# Designing a nanobody against a CopY family regulator

The site on this target is a mostly helical surface where nonpolar side chains lie among acidic and basic ones. A binder has to cover the greasy parts without burying charges unpaired or crowding like charges together. The target is a CopY family transcriptional regulator, or possibly one domain of it, from Candidatus Bathyarchaeota archaeon RBG_13_52_12, and the binder is a 116-residue nanobody.

Every structure and every verdict on binding here comes from computation, not experiment.

Target sequence: MMKNIEYDMSQIGLRAVVKEWQEKVLRVVWETGEGINSRMVYEKVNKLLGSESISRASVINFLEDMREMGVLRGEERTGKGGHHWVYFPALDEAGFKRFVAEKLISSLLKSFPEETRKAIRST

Starting nanobody: EVQLQASGGGLVQAGGSLRLSCAASRSLYSFLATGWYRQAPGKQRELVASIDIIEDTKYPDSVKGRFAISRDNAENTVYLQMNSLKPEDTAVYYCNTRDFSRRQFWGQGTQVTVSS

Predicted complex (target, then binder):
């Protein structure tokens, strides 16, 4: 199921759309030059979080949500140990920010088409 | 997965008109832009018309003034009105969408043949 974007107007930057651990997930994938599996993402993110930890299931679910939205892409691999996904960036950080902005604008156009068009054109 | 159903092609005499339709399996608000491309035998696929989420339109010079793209958000359908058709407009016409991650989705082509 495609995940909708929730925007927290009390926050600035990526934290307006993702939690701290989710931002770290994205940054780990963006910084890896060759694909990365969910176990490695989980380990790297929890190392970065220090005393707090995030479940493996939460990391996998978020990676899959991002793949389904087209923020990440994935390759299903089969090998020793069975099936797993390897994740790659589909959008870099700037692309993700643009993706968020465009989805939010489209949502406003769906709800308030004329008013949103006026707001966009006056800026 | 996005599915696009294109229809409305056919055979028409030069000077005639056709209206193409592209029904999308999702809301048109799921896409940054929707458009029509065409490909004639031996030529590369070329943009014919596009419409974005604020309904701004773009056309190449070869069709400007003759073709008009529009969208029906309630029916999730994009239309291409083609007027003053010329034999040079003969091609397979494809509808296309581009989502917010810049992934492209293509419909099946519909043949337009303009006889002189």
């Amino acid at each position: 199921m495609m995940k909708n974007i929730e925007y927290d107007m009390s926050q600035i930057g990526l934290r307006a759309v993702v939690k701290e651990w989710q931002e770290k997930v994205l940054r780990v994938v963006w910084e890896t030059g060759e694909g990365i599996n969910s176990r490695m993402v989980y380990e790297k993110v929890n190392k970065l979080l220090g005393s707090e930890s995030i479940s493996r299931a939460s990391v996998i679910n978020f990676l899959e949500d991002m793949r389904e939205m087209g923020v990440l892409r994935g390759e299903e691999r089969t090998g020793k140990g069975g099936h797993h996904w390897v994740y790659f960036p589909a959008l870099d950080e700037a692309g993700f920010k643009r993706f968020v902005a465009e989805k939010l604008i489209s949502s406003l156009l769906k709800s308030f088409p004329e008013e949103t068009r006026k707001a966009i054109r006056s800026t | 997965e996005v599915q696009l159903q294109a229809s409305g092609g056919g055979l028409v005499q030069a000077g005639g008109s056709l209206r193409l339709s592209c029904a999308a399996s999702r809301s048109l608000y799921s896409f940054l832009a929707t458009g029509w491309y065409r490909q004639a035998p031996g030529k590369q696929r070329e943009l014919v018309a596009s419409i974005d989420i604020i309904e701004d339109t773009k056309y190449p010079d070869s069709v400007k003034g003759r073709f008009a793209i529009s969208r029906d958000n309630a029916e999730n359908t994009v239309y291409l009105q083609m007027n003053s058709l010329k034999p040079e407009d003969t091609a397979v016409y494809y509808c296309n969408t581009r989502d917010f991650s810049r992934r492209q989705f293509w419909g099946q082509g519909t043949q337009v043949t303009v006889s002189s």

Numbering is sequential along each chain, not by an antibody scheme. Each candidate is made from the working design, the best so far, and compared with it.

## T34A and R102G

Binder Thr34 in CDR1 has no steady target contact. Arg102 in CDR3 forms a salt bridge with the target's Glu102, while lying near its like-charged Arg98. The candidate ranks far worse and has no reliable pose. Glycine removes the bridge and may loosen the loop, though T34A could also contribute.

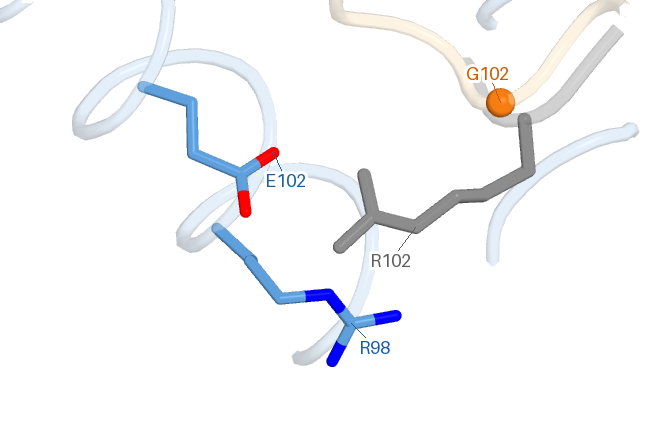
R102G is overlaid on the earlier pose near target Arg98 and Glu102, with the old side chain gray, the new one orange and target residues blue. The close-ups each come from a single predicted structure, whose polar contacts are dashed; a bond that most other predictions lack is treated as absent in the text.

## L32F and D56P

The binder's Leu32 in CDR1 rests against target Glu102, and its Asp56 in CDR2 pairs with target Arg121. The result is a large predicted loss, with the nanobody's placement uncertain. Phenylalanine may be too bulky here, while proline removes a charge and restricts the backbone.

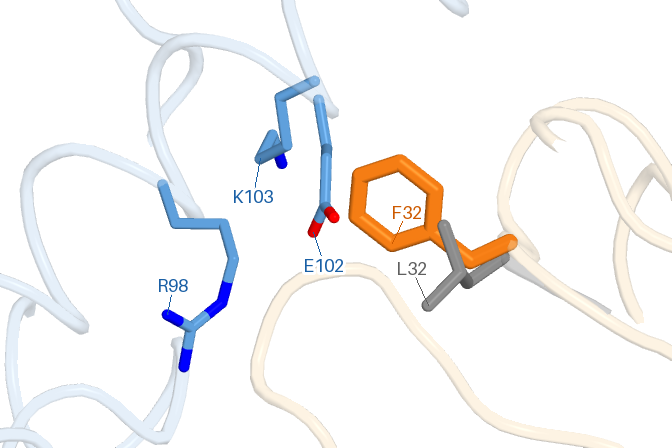
L32F is overlaid on the earlier pose beside target Arg98, Glu102 and Lys103.

## S27A and R102L

Binder Ser27 in CDR1 only grazes target Lys110, while Arg102 holds the salt bridge to target Glu102. This candidate is predicted to bind far worse, and no dependable complex emerges. Leucine offers nothing to a carboxylate, so the missing charge is the likelier cause.

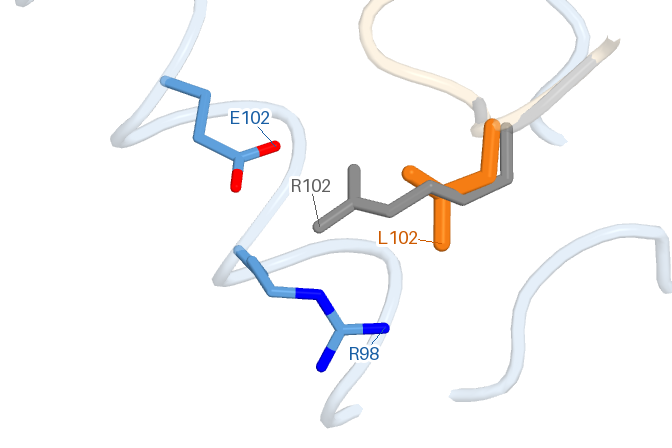
R102L is overlaid on the earlier pose near target Arg98 and Glu102.

## Y29E and S101W

Binder Tyr29 in CDR1 lies against target Leu109 and Lys110, with a backbone hydrogen bond to Ser106. Binder Ser101 in CDR3 sits against target Gly70 and Phe99. Together the substitutions are predicted to be very harmful, leaving the binding mode unresolved. Glutamate is a poor cover for a leucine, and tryptophan may not fit where serine does.

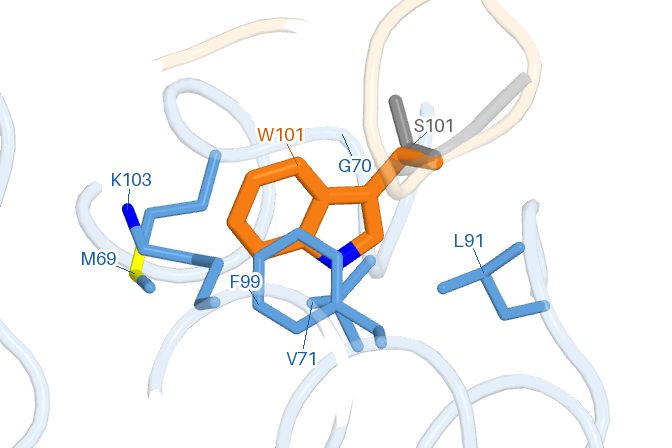
S101W is overlaid on the earlier pose among target Met69, Gly70, Leu91 and Phe99.

## F100L and R102W

Phe100 in the binder's CDR3 spans target Phe99, Glu102, Lys103 and Ser106, and Arg102 pairs with that same glutamate. The candidate ranks far worse, without a trustworthy pose. It gives up both a broad aromatic contact and a salt bridge, and either loss could be enough.

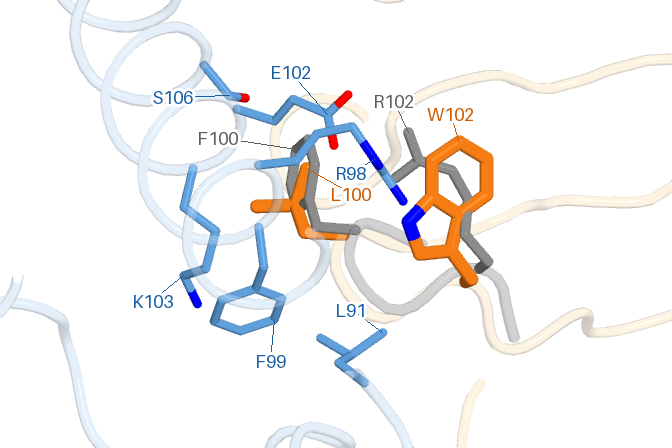
F100L and R102W are overlaid on the earlier pose near target Arg98, Phe99, Glu102 and Ser106.

## S27P and R103Y

Binder Ser27 brushes target Lys110, and Arg103 in CDR3 donates a hydrogen bond to the backbone of target Met69. A large predicted loss follows, and the model cannot place the nanobody with confidence. Tyrosine may not reproduce arginine's flexible reach toward the backbone, and proline may distort CDR1.

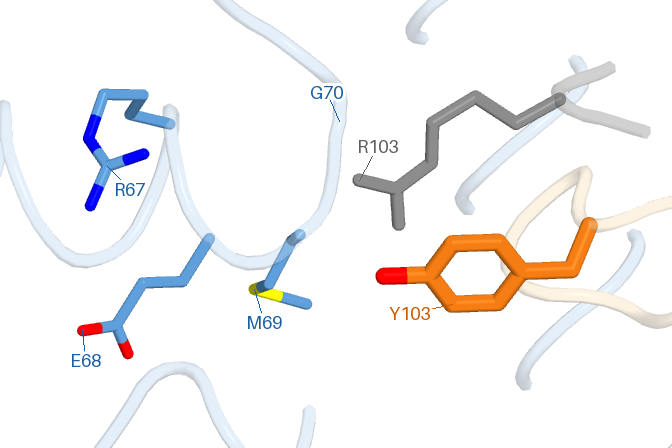
R103Y is shown beside target Arg67, Glu68, Met69 and Gly70.

## L32F and S101R

Binder Leu32 touches target Glu102, and binder Ser101 lies against target Gly70 and Phe99. The pair is predicted to bind far worse and yields no credible pose. Both positions have now been enlarged twice at a cost, which suggests limited room, though neither substitution is tested alone.

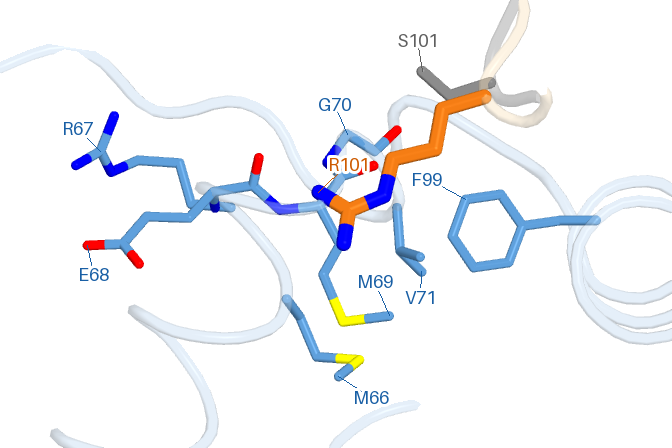
S101R is overlaid on the earlier pose near target Met69, Gly70, Val71 and Phe99.

## D56E and R102Q

Both binder residues form salt bridges, Asp56 with target Arg121 and Arg102 with target Glu102. The candidate ranks far below the working design, and its pose is unreliable. Glutamate keeps the charge at a longer reach, whereas glutamine keeps only polarity, so position 102 may need more than a hydrogen-bond donor.

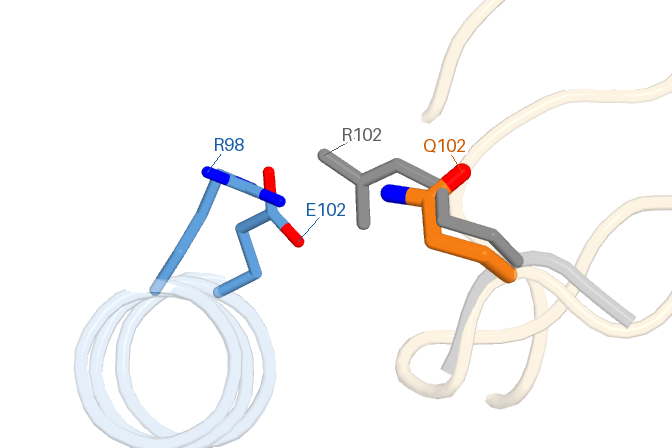
R102Q is overlaid on the earlier pose beside target Arg98 and Glu102.

## Y29T and I53N

Binder Tyr29 and Ile53, the latter in CDR2, both contact target Ser106 and Leu109, and Tyr29 also reaches Lys110. The substitutions are predicted to be very harmful, with no settled arrangement of the two chains. Small polar side chains probably leave this stretch of helix poorly covered.

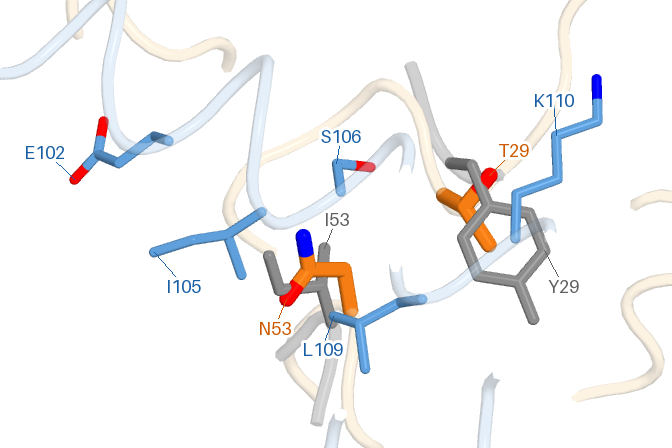
Y29T and I53N are overlaid on the earlier pose along target Ser106, Leu109 and Lys110.

## R26N and S27T

These CDR1 neighbors make only glancing contacts, Arg26 with target Met2 and Ser27 with target Lys110. The candidate ranks far worse and lacks a convincing pose. Such light contacts do not explain so large an effect.

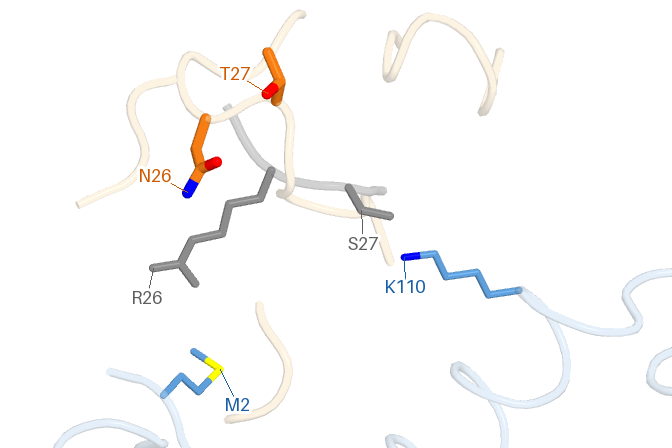
R26N and S27T are overlaid on the earlier pose near target Met2 and Lys110.

## L32V and I54L

Binder Leu32 rests on target Glu102, and Ile54 in CDR2 rests on target Leu109. This candidate is predicted to bind better and becomes the working design.

Val32 now only skims the glutamate. Leu54 keeps the contact with target Leu109, adds one with Ile120 and forms a backbone hydrogen bond to Arg121. Leucine branches farther from the backbone than isoleucine, which may help it reach both nonpolar residues, although relief of crowding at position 32 could also count.

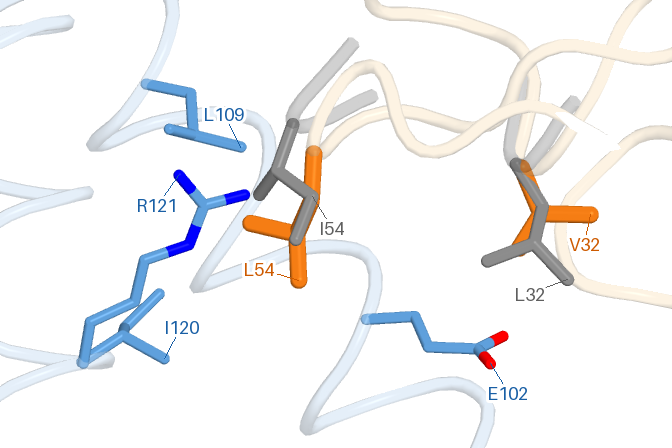
L32V and I54L are shown with target Glu102, Leu109, Ile120 and Arg121.

## L54D and R103E

Binder Leu54 contacts target Leu109, Ile120 and Arg121, while Arg103 in this model lightly touches the target from Arg67 to Gly70. The outcome is a large predicted loss, with no well-defined complex. Aspartate would bring charge onto a nonpolar patch, and glutamate could be repelled by target Glu68 and nearby backbone carbonyls.

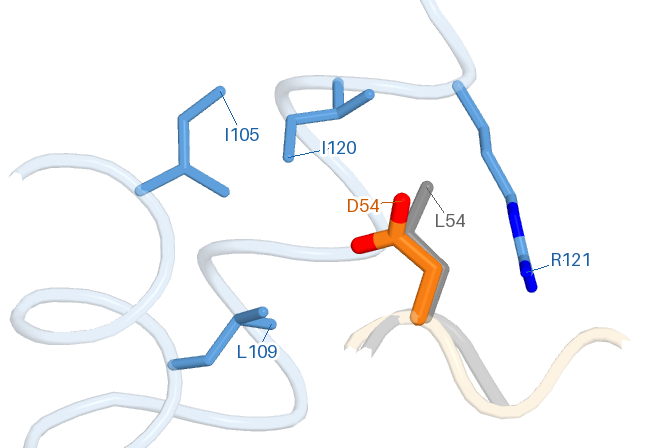
L54D is overlaid on the earlier pose near target Ile105, Leu109, Ile120 and Arg121.

## T34L and S101A

Binder Thr34 makes no lasting contact with the target, and Ser101 sits against target Gly70 and Phe99. The candidate ranks better, and both substitutions are carried forward.

Leu34 also stays out of the interface, and Ala101 keeps the serine's partners. Dropping a hydroxyl while staying small plausibly suits this snug, nonpolar spot. Leu34 might instead help by supporting the loops from within the nanobody.

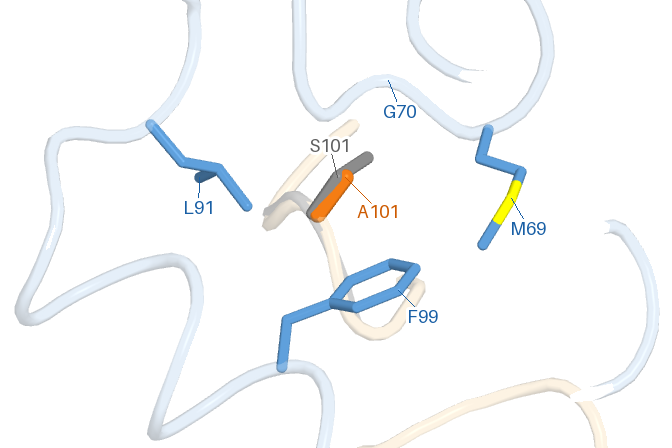
S101A is shown with target Met69, Gly70, Leu91 and Phe99.

## Y29F and F100Y

One binder ring loses a hydroxyl and another gains one. Tyr29 contacts target Ser106, Leu109 and Lys110, and Phe100 contacts target Phe99, Glu102, Lys103 and Ser106. The exchange is predicted to be very harmful.

Both rings keep their partners, and Tyr100 even adds a hydrogen bond to target Ser106. The contacts therefore do not account for the loss, and an extra hydrogen bond is no guarantee of a predicted gain.

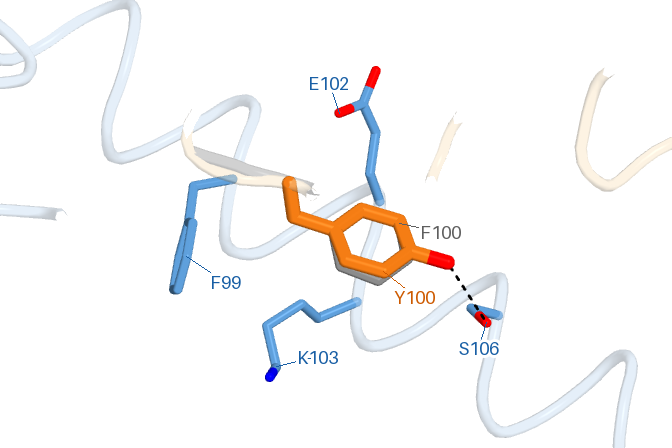
F100Y is shown against target Phe99, Glu102, Lys103 and Ser106.

## I53S and F100Y

Binder Ile53 lies on target Ser106 and Leu109, and Phe100 covers target Phe99, Glu102, Lys103 and Ser106. The candidate ranks far worse, and its placement is in doubt. Serine probably leaves a gap at position 53, but F100Y is also suspect, having now appeared in two large predicted losses.

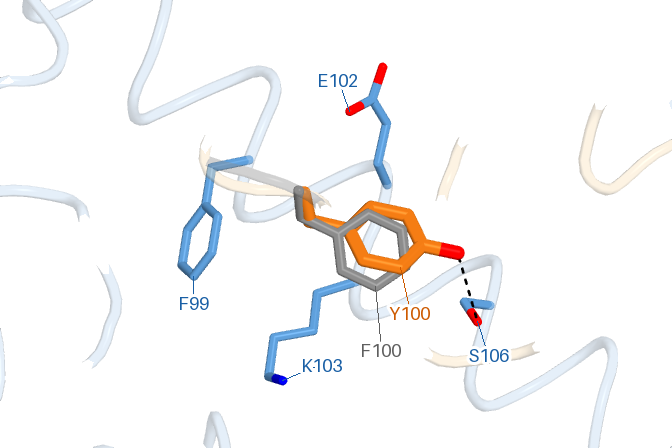
F100Y is shown with target Phe99, Glu102, Lys103 and Ser106.

## S30D and I53F

Binder Ser30 in CDR1 has no steady partner on the target, and Ile53 touches target Ser106 and Leu109. The pair brings a predicted gain and becomes the working design.

Asp30 makes no steady contact either. Phe53 lies across target Glu102, Ile105 and Ser106, while binder Leu54 loses its contacts with target Leu109, Ile120 and Arg121. A broader ring on the helix may outweigh those losses, though the aspartate could help indirectly.

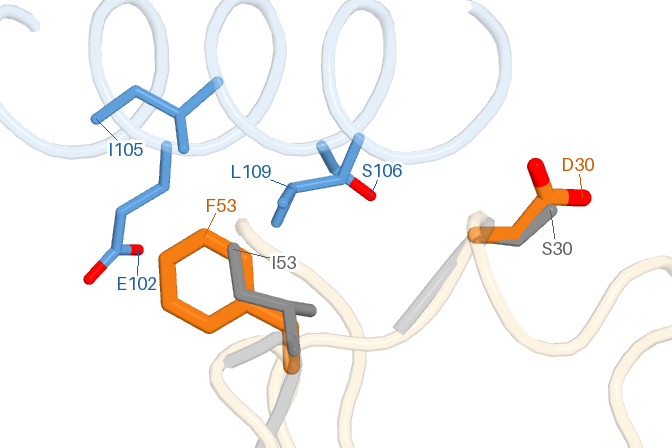
S30D and I53F are shown with target Glu102, Ile105, Ser106 and Leu109.

## F53I and R102K

Binder Phe53 covers target Glu102, Ile105 and Ser106, and Arg102 still forms its bridge to the glutamate. This candidate is predicted to bind worse, so neither substitution is kept.

Ile53 returns to target Ser106 and Leu109, and binder Val32 settles against target Glu102. Lys102 keeps the positive charge but finds no steady partner, suggesting that arginine's forked head group matters. The loss of the ring may contribute as well.

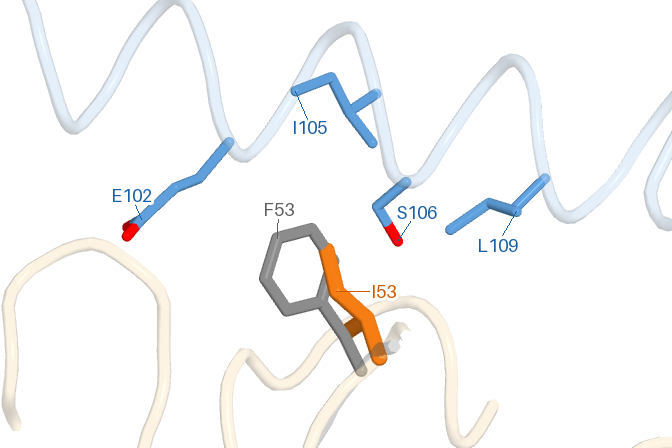
F53I is shown beside target Glu102, Ile105, Ser106 and Leu109.

## S27G and R103N

Binder Ser27 grazes target Lys110. Arg103 now donates hydrogen bonds to the backbone of target Glu68 and Met69 and rests against Gly70. The candidate ranks far worse.

Neither new residue holds a steady contact. Binder Leu54 regains its backbone hydrogen bond to target Arg121, and Asp56 forms a salt bridge with it, but these do not compensate. Asparagine is probably too short to reach the backbone that arginine engages, and glycine may also loosen CDR1.

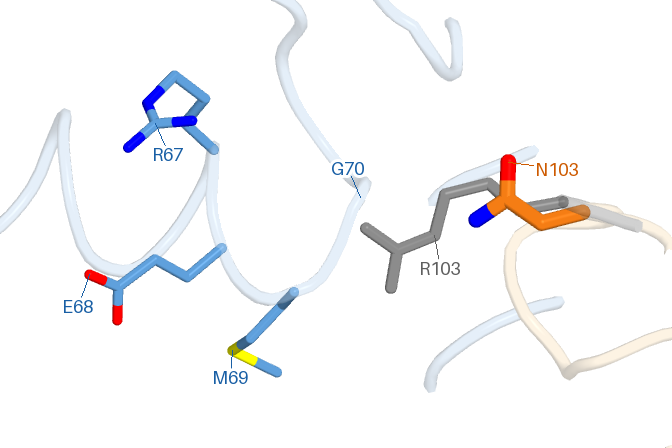
R103N is shown near target Arg67, Glu68, Met69 and Gly70.

## The resulting design

The best design overall carries S30D, L32V, T34L, I53F, I54L and S101A. It ranks far better than the starting nanobody, and its interface is predicted with confidence.

Final sequence: EVQLQASGGGLVQAGGSLRLSCAASRSLYDFVALGWYRQAPGKQRELVASIDFLEDTKYPDSVKGRFAISRDNAENTVYLQMNSLKPEDTAVYYCNTRDFARRQFWGQGTQVTVSS

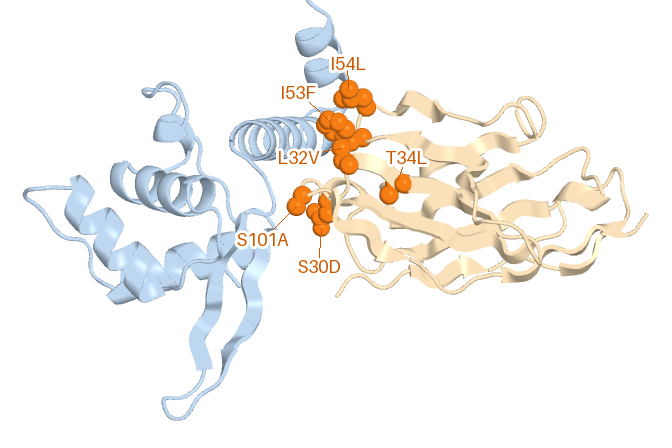
The final complex is shown with the target pale blue, the binder pale orange and side chains that differ from the start as orange spheres.

## What the target wants from a binder

The predictions favor aromatic cover along the target helix from Phe99 to Lys110. Binder Phe100 takes one end, Phe53 the middle around target Ile105, and Tyr29 the other end, with its backbone hydrogen bond to target Ser106. Binder position 101 appears to need a small side chain such as alanine against target Gly70 and Phe99.

Around that core, the models favor two binder arginines: Arg102 paired with target Glu102, despite the nearby Arg98, and Arg103 reaching the backbone of target Glu68 and Met69. Binder Glu55 adds a salt bridge to target Arg117, though no candidate tests it.

The predictions argue against bulk at binder positions 32 and 101, small polar or acidic residues at 29, 53 and 54, leucine or tyrosine at 100, and replacing either arginine. Because every substitution comes with a partner, these preferences remain inferences from pairs.